# A minibinder for UPF0102 protein A3H36_05235

The target is UPF0102 protein A3H36_05235, from the Terrabacteria group.

Target sequence: MPHDRRLFGDAGERAAEHELVRRGMRVLARNARTRYGEIDLICHDGRGFVFVEVKTRRASSFVSALEAVDGLKLTRLTHLAEAWLALHGSRSANWRLAVLALTVSGGRATAELLDVEG

Starting binder sequence: MSMKLIYRDSNGNKLAEGEVSIKNADKVEKEMKKQVKKKLKEQGKDSEDKLKSLFFLLKIVVVIVKGFLKYLSQ

A model of the two together, with the target as the first chain:
Amino acid sequence: MPHDRRLFGDAGERAAEHELVRRGMRVLARNARTRYGEIDLICHDGRGFVFVEVKTRRASSFVSALEAVDGLKLTRLTHLAEAWLALHGSRSANWRLAVLALTVSGGRATAELLDVEG
Amino acid sequence: MSMKLIYRDSNGNKLAEGEVSIKNADKVEKEMKKQVKKKLKEQGKDSEDKLKSLFFLLKIVVVIVKGFLKYLSQ
């Protein structure tokens, strides 16, 4: 059974995760589920949690990092992070949220990082 | 192969940008940290804690982008 079951979006996330692990970063969860939904990656560097939502898109798709953080999605992602922390006994931990949009078109690729904390 | 990385604050304002390749990822990360620091200094928001937080996130993202570039180069 092939390990790449989806388009380059899923494979892109796995490649990124593999690189994080290779560099000694702790990946705590992948596709973490809560009653409020899923979040793609949860990392920890010994000082705090980083929740990362990774979106991979082709150029023909009309979606940007700015569109991914509209108020309703931001509220949902915040609730996701808080729920995960509560379930894991870390309610008072330092944390932050980020959205990374990866767009690939015709041999070109762009990454837009949106820091939601600020 | 390379990927343009744009780092934006929550309002969509560009804090930094760079062209990341597998070979230059560490160098581009350093350059982008300088851009972030300069931008935050201009805004009066360059506290040590804020900069460390932004630099940590940038480090994670550059690692993710480098991994994605490695995947695309197969």
């Amino acid at each position: 059974m092939p390990h790449d079951r989806r388009l380059f979006g899923d494979a892109g996330e796995r490649a990124a995760e593999h690189e994080l692990v290779r560099r000694g970063m702790r990946v705590l969860a992948r596709n973490a589920r809560t009653r409020y939904g899923e979040i793609d990656l949860i990392c920890h560097d010994g000082r705090g949690f980083v929740f990362v939502e990774v979106k991979t898109r082709r150029a023909s798709s009309f979606v940007s990092a700015l569109e991914a953080v509209d108020g309703l999605k931001l509220t949902r992602l915040t609730h996701l992070a808080e729920a995960w922390l509560a379930l894991h006994g870390s309610r008072s931990a330092n944390w932050r949220l980020a959205v990374l949009a990866l767009t690939v078109s015709g041999g070109r690729a762009t990454a837009e990082l949106l820091d939601v904390e600020g | 192969m390379s990927m343009k990385l744009i780092y934006r604050d929550s309002n969509g304002n560009k804090l930094a940008e760079g062209e990341v390749s597998i070979k230059n990822a560490d160098k581009v990360e350093k350059e982008m940290k300088k851009q972030v620091k300069k931008k935050l200094k201009e805004q009066g928001k360059d506290s040590e804690d804020k900069l460390k937080s932004l630099f940590f996130l940038l480090k994670i993202v550059v690692v993710i982008v480098k991994g994605f570039l490695k995947y695309l180069s197969q």

All structures and binding outcomes described here come from computation, and none has been measured.

## The second helix and first strand

The first mutant is Y7F + L57Q + I60N. Binder Tyr7 touches target Leu113, while in the binder's second helix Leu57 contacts target Arg96, Ala98, Leu113 and Asp115, and Ile60 contacts Leu20, Met25 and Val50. Predicted binding is reduced, and the model finds no reliable placement for the binder. Two polar amides probably suit this largely hydrophobic surface poorly.

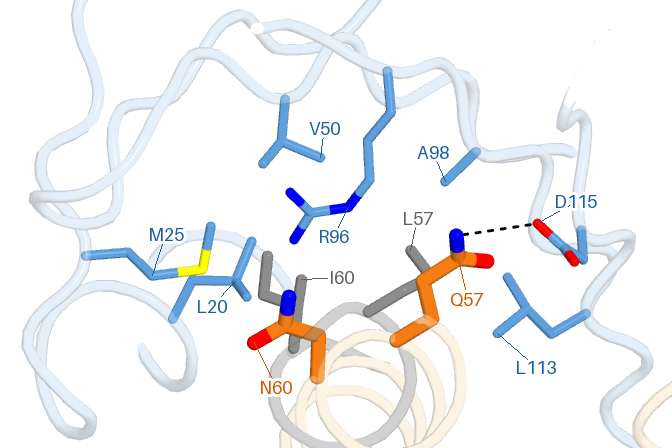
L57Q and I60N near target Leu20, Met25, Val50 and Leu113, with old side chains gray, new ones orange and target residues blue. Only one of the repeated predictions is pictured each time, with dashes for its possible hydrogen bonds; some don't hold up in repeat predictions, and the text doesn't count them.

In E29Y + K52R + G67A, only Gly67 starts near the target, grazing its Ala15 and Ala16. The mutant comes out ahead in the prediction and becomes the parent sequence. Tyr29 makes no lasting contact, Arg52 lies near the like-charged target Arg47, and Ala67 grazes target Gly12. Binder Asp49 gains a salt bridge to Arg47. Alanine may stabilize the helix, but no edit is tested alone.

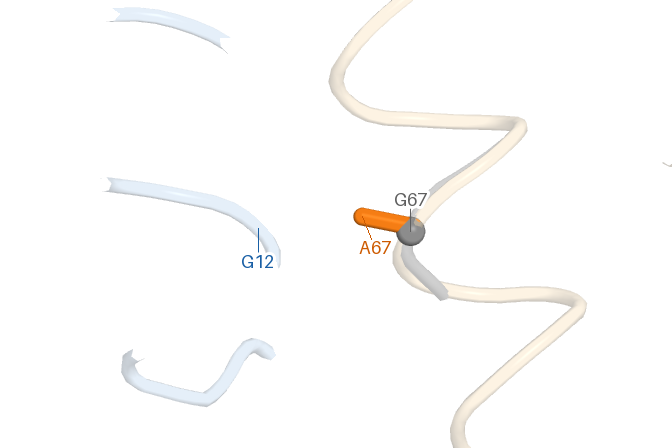
G67A beside target Gly12, with the old binder superimposed on the new pose.

K50R + F56Q + L57V changes Lys50, near target Arg96; Phe56, against target Met25, Cys43, Asp45 and Val50; and Leu57, against target Ala98, Leu113 and Asp115. The modelled interaction gets stronger, and all three edits are kept. Arg50 has no steady partner, Gln56 touches only Asp45, and Val57 trades Ala98 for Val50 and Arg96. Less charge repulsion at Arg96 or a better fit of the smaller residues could contribute.

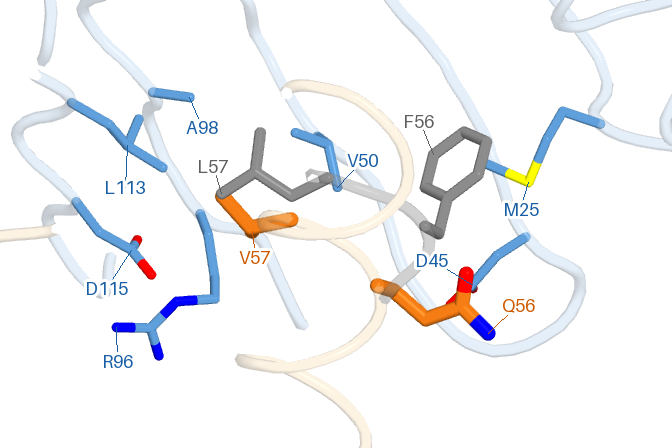
L57V and F56Q near target Asp45, Val50, Arg96 and Leu113.

M3Q + K4M alters the binder's first strand, where Met3 rests on target residues Ala109 to Ala111 and Lys4 forms backbone hydrogen bonds with Ala109 and Ala111. The pair is predicted to diminish binding. Gln3 keeps the same neighbors, but Met4 loses the bond to Ala109, suggesting that the strand pairing loosens.

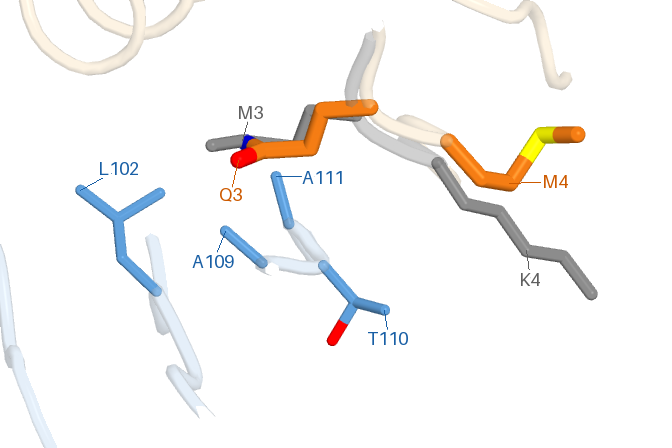
M3Q and K4M beside target Ala109, Thr110 and Ala111.

K66V removes a positive charge close to target Arg23. Predicted binding is essentially unchanged, and the parent sequence stays. Val66 only brushes target Glu19 and Arg23, so this repulsion seems to cost little.

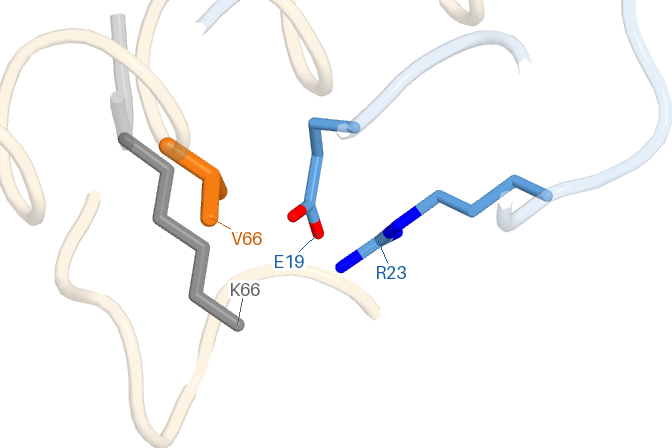
K66V near target Glu19 and Arg23.

## The loop and the end of the second helix

In D9A + N11W + A67L, loop residue Asp9 grazes target Leu114 and Asp115, Asn11 has no steady contact, and Ala67 now sits against target Ala15 and Ala16. The mutant falls far behind in the prediction, with no dependable pose. Leucine may be too large so close to the target helix, although the loop edits could also be responsible.

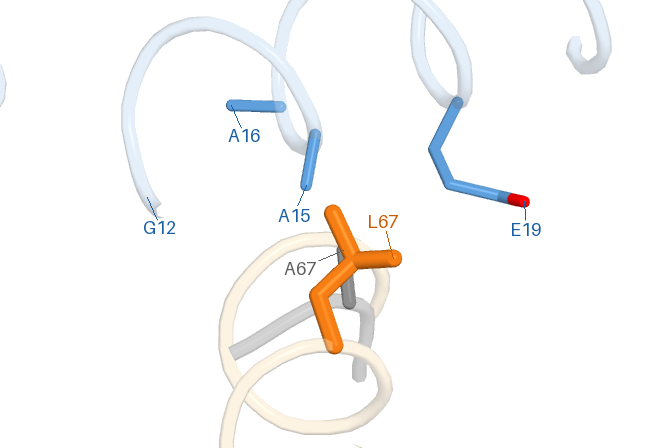
A67L near target Gly12, Ala15, Ala16 and Glu19.

D9E + F68W lengthens the same loop residue and enlarges Phe68, which contacts target Phe8, Leu102 and Val104. The modelled interaction gets much weaker. Glu9 remains peripheral, while Trp68 exchanges Val104 for Leu7, and binder Tyr7 loses its hydrogen bond to target Asp115. The larger ring may shift the binder out of position.

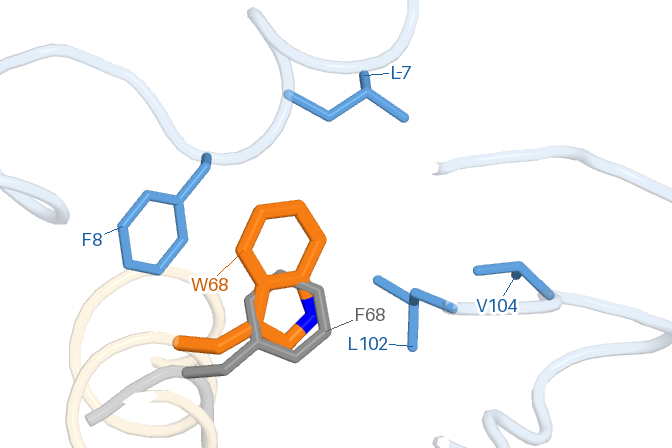
F68W among target Leu7, Phe8, Leu102 and Val104.

## Along the target's sheet

K4E + Q56F + V57L combines an edit at the strand-pairing Lys4 with two reversions. Gln56 touches target Asp45, and Val57 touches target Val50, Arg96, Leu113 and Asp115. Predicted binding is reduced. Phe56 spreads from target Met25 to Val50, but Leu57 contacts only Ala98 and Leu113, and Glu4 loses the backbone bond to Ala109. The wider aromatic contact apparently fails to offset the other changes.

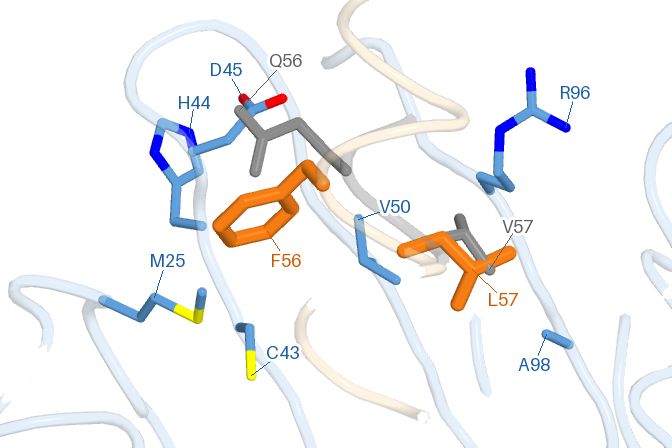
V57L and Q56F near target Met25, Asp45, Val50 and Ala98.

K4V + Y7F + L54A again replaces Lys4, along with Tyr7, which hydrogen-bonds to target Asp115, and Leu54, which skims target Arg96 and Asp115. The combination is predicted to be harmful. Val4 keeps both backbone bonds and Ala54 still skims Asp115, but Phe7 lacks the hydroxyl needed to bond with it. That loss is a plausible cause, as is the smaller residue at 54.

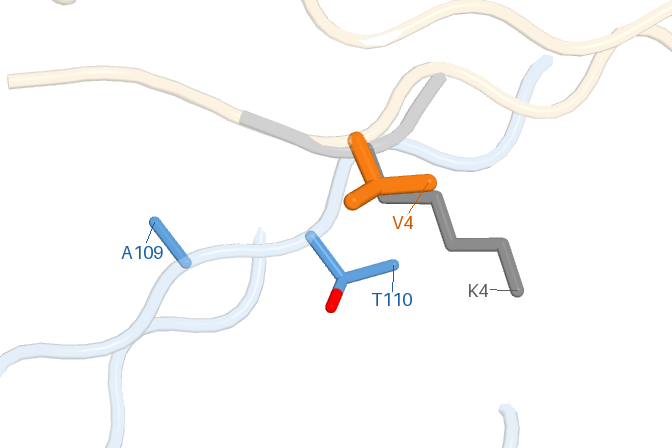
K4V beside target Ala109 and Thr110.

## The target helix and adjoining sheet

V63S replaces a valine lying against target Glu19, Leu20 and Arg23. Predicted binding is improved, and the edit enters the parent sequence. Ser63 still touches Glu19 and Leu20 and adds a hydrogen bond to Arg23, while binder Lys66 gains a salt bridge to Glu19. A small hydroxyl likely suits these charged neighbors better than valine's methyl groups.

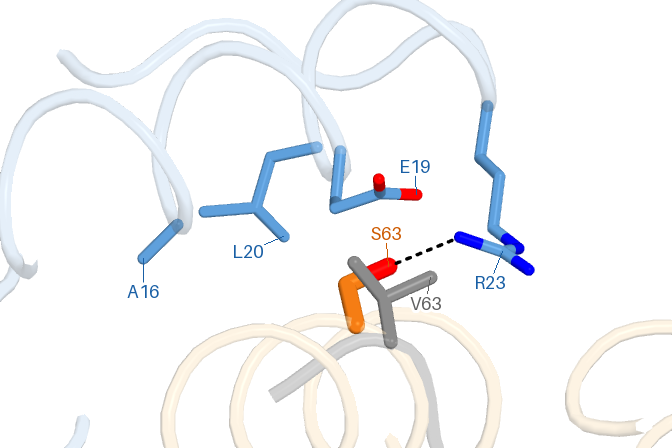
V63S near target Ala16, Glu19, Leu20 and Arg23.

In I6F + K66P + A67S, Ile6 pairs with the target strand and touches its Glu112, Lys66 bridges to target Glu19, and Ala67 contacts target Ala15 and Ala16. Predicted binding is sharply reduced. Phe6 preserves the strand contacts and Ser67 bonds to the backbone of target Gly12 and Ala16, but Pro66 has no steady contact. Since valine is tolerated at 66, proline's disruption of the helix is a likely contributor.

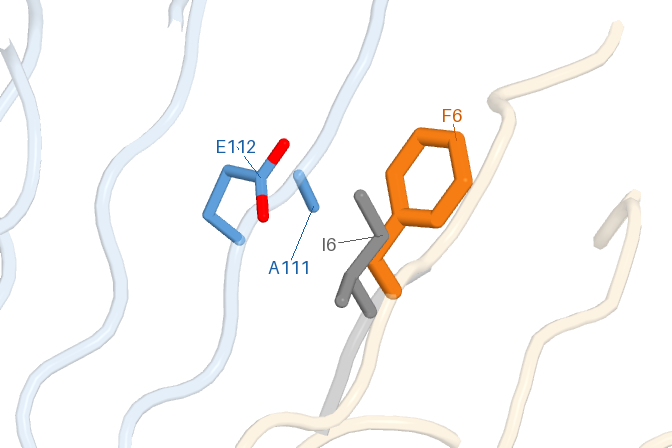
I6F beside target Ala111 and Glu112.

D26G + L54I changes Asp26, a first-helix residue bridging to target Arg23, and the lightly contacting Leu54. The pair is predicted to be harmless but brings no gain, so it is not kept. The bridge disappears, Ile54 settles against target Arg96, and binder Ser53 hydrogen-bonds to that arginine. Either the bridge matters little or these gains offset it.

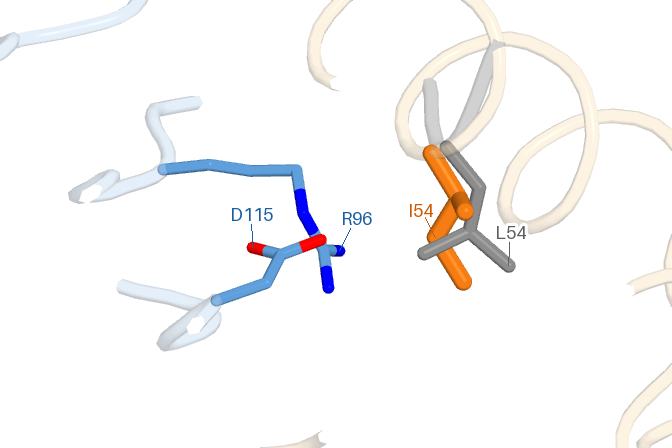
L54I near target Arg96 and Asp115.

D26Y + I60L + K70R replaces Asp26 again, together with Lys70, bridging to target Glu19, and Ile60, contacting target Leu20, Met25, Cys43 and Val50. The modelled interaction gets far weaker. Tyr26 and Arg70 form neither bridge, and Leu60 swaps Cys43 for Val52. Binder Gln56 and Lys59 also lose contact with Met25. The altered shape at 60 and the lost bridges may act together.

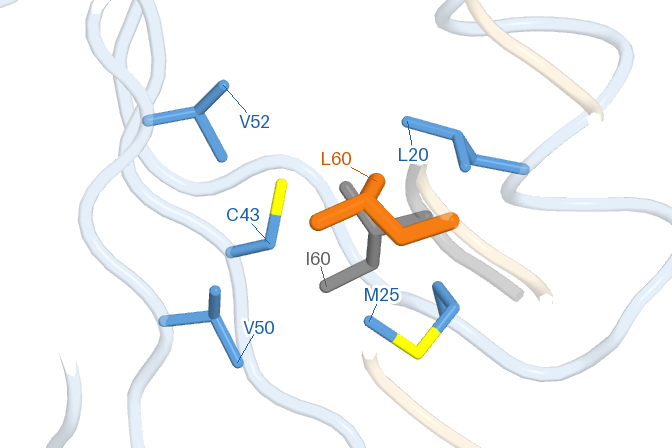
I60L among target Leu20, Met25, Cys43, Val50 and Val52.

## Around target Arg96 and the strand edge

Y7K + S10V + V57T edits three residues that meet target Asp115: Tyr7 through its hydroxyl, Ser10 through its backbone and Val57 by packing. The mutant comes out level in the prediction and is set aside. Lys7 forms a salt bridge with Asp115 and Thr57 hydrogen-bonds to target Arg96, but the backbone bonds from binder positions 8 and 10 to Asp115 vanish. Gains and losses seem to cancel.

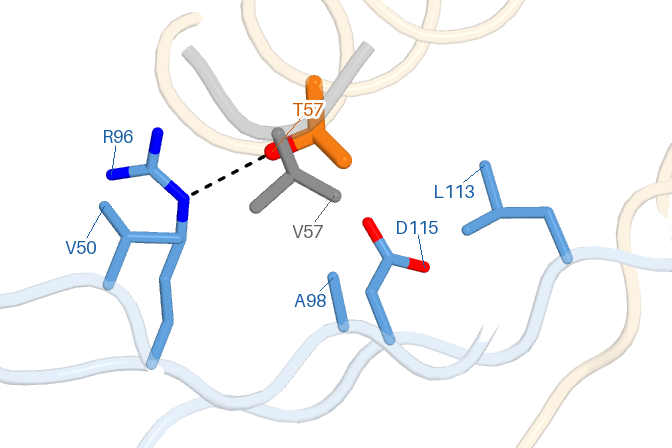
V57T near target Val50, Arg96, Leu113 and Asp115.

K4V + S53Q changes Lys4, paired with target Ala109 and Ala111, and Ser53, which only grazes target Arg96. These edits are predicted to boost binding and are carried forward. Val4 retains both backbone bonds, and the longer Gln53 hydrogen-bonds to Arg96. Valine's preference for strands may help, but K4V also appears in a mutant that falls behind, and neither edit is isolated.

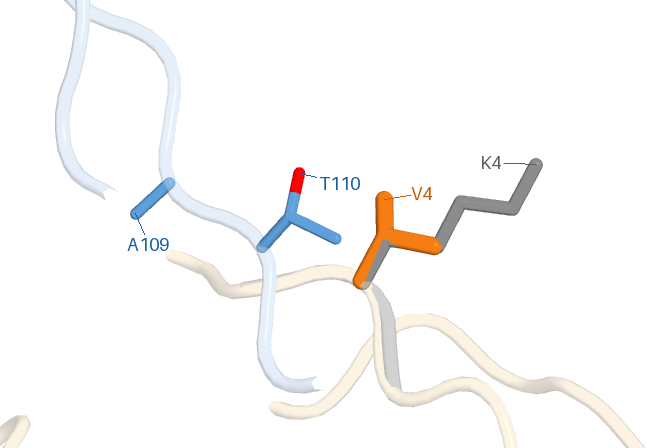
K4V next to target Ala109 and Thr110.

In L5F + D9E + L54F, Leu5 touches target Ala111, while Asp9 and Leu54 lie at the fringe near target Asp115. Predicted binding is about the same, leaving the parent sequence in place. Phe5 also reaches target Leu113 and Phe54 leans on Arg96, apparently to little effect. Glu9 is tolerated here, which points to F68W as the likelier cause of the earlier large drop.

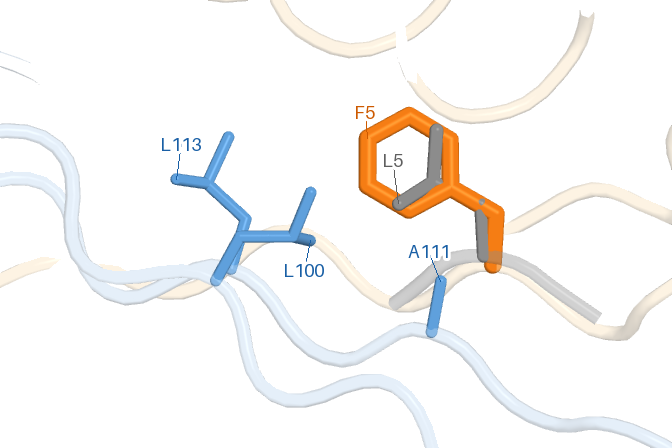
L5F near target Leu100, Ala111 and Leu113.

## The middle of the second helix

S63N + I64G changes Ser63, bonded to target Arg23, and Ile64, nestled against target Leu41, Val54 and Leu100. The mutant is predicted to be very harmful to binding, and no convincing complex emerges. Glycine probably both empties a hydrophobic site and destabilizes the helix, though Asn63 may share the blame.

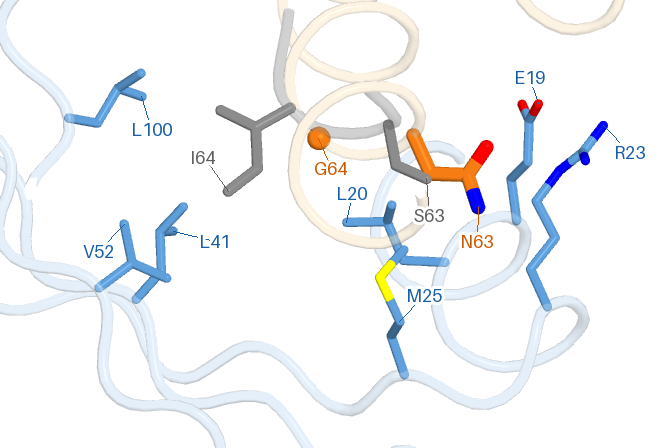
S63N and I64G near target Glu19, Arg23, Leu41 and Leu100.

## The whole interface

The best design carries K4V + E29Y + K50R + K52R + S53Q + F56Q + L57V + V63S + G67A. Its predicted binding is much improved over the start, and its interface is modelled with confidence.

Final binder sequence: MSMVLIYRDSNGNKLAEGEVSIKNADKVYKEMKKQVKKKLKEQGKDSEDRLRQLFQVLKIVVSIVKAFLKYLSQ

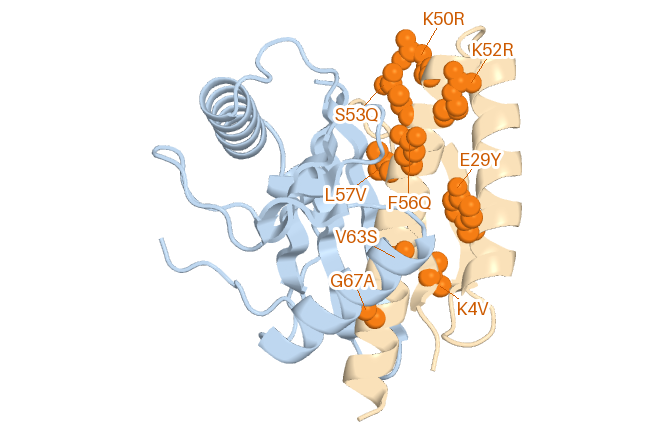
The final complex, with the target pale blue, the binder pale orange and side chains that differ from the start as orange spheres.

The predictions favor a binder whose positions 4, 6, 8 and 10 pair through the backbone with the target stretch from Ala109 to Asp115. Valine suits position 4, and position 7 appears to need a polar partner for Asp115. Along the second helix, the favored hydrophobic core is Val57, Ile60, Val61, Ile64 and Phe68, with a small alanine at 67.

At the rim, the models favor polar residues: binder Ser63 for target Arg23, Gln53 for Arg96, Gln56 for Asp45, and Lys70 for Glu19. Only Ser63 has its predicted benefit shown by a single edit. The changes to avoid, all inferred from combined edits, are polar amides or glycine in the core, leucine at 60, extra bulk at 67 or 68, and proline within the helix.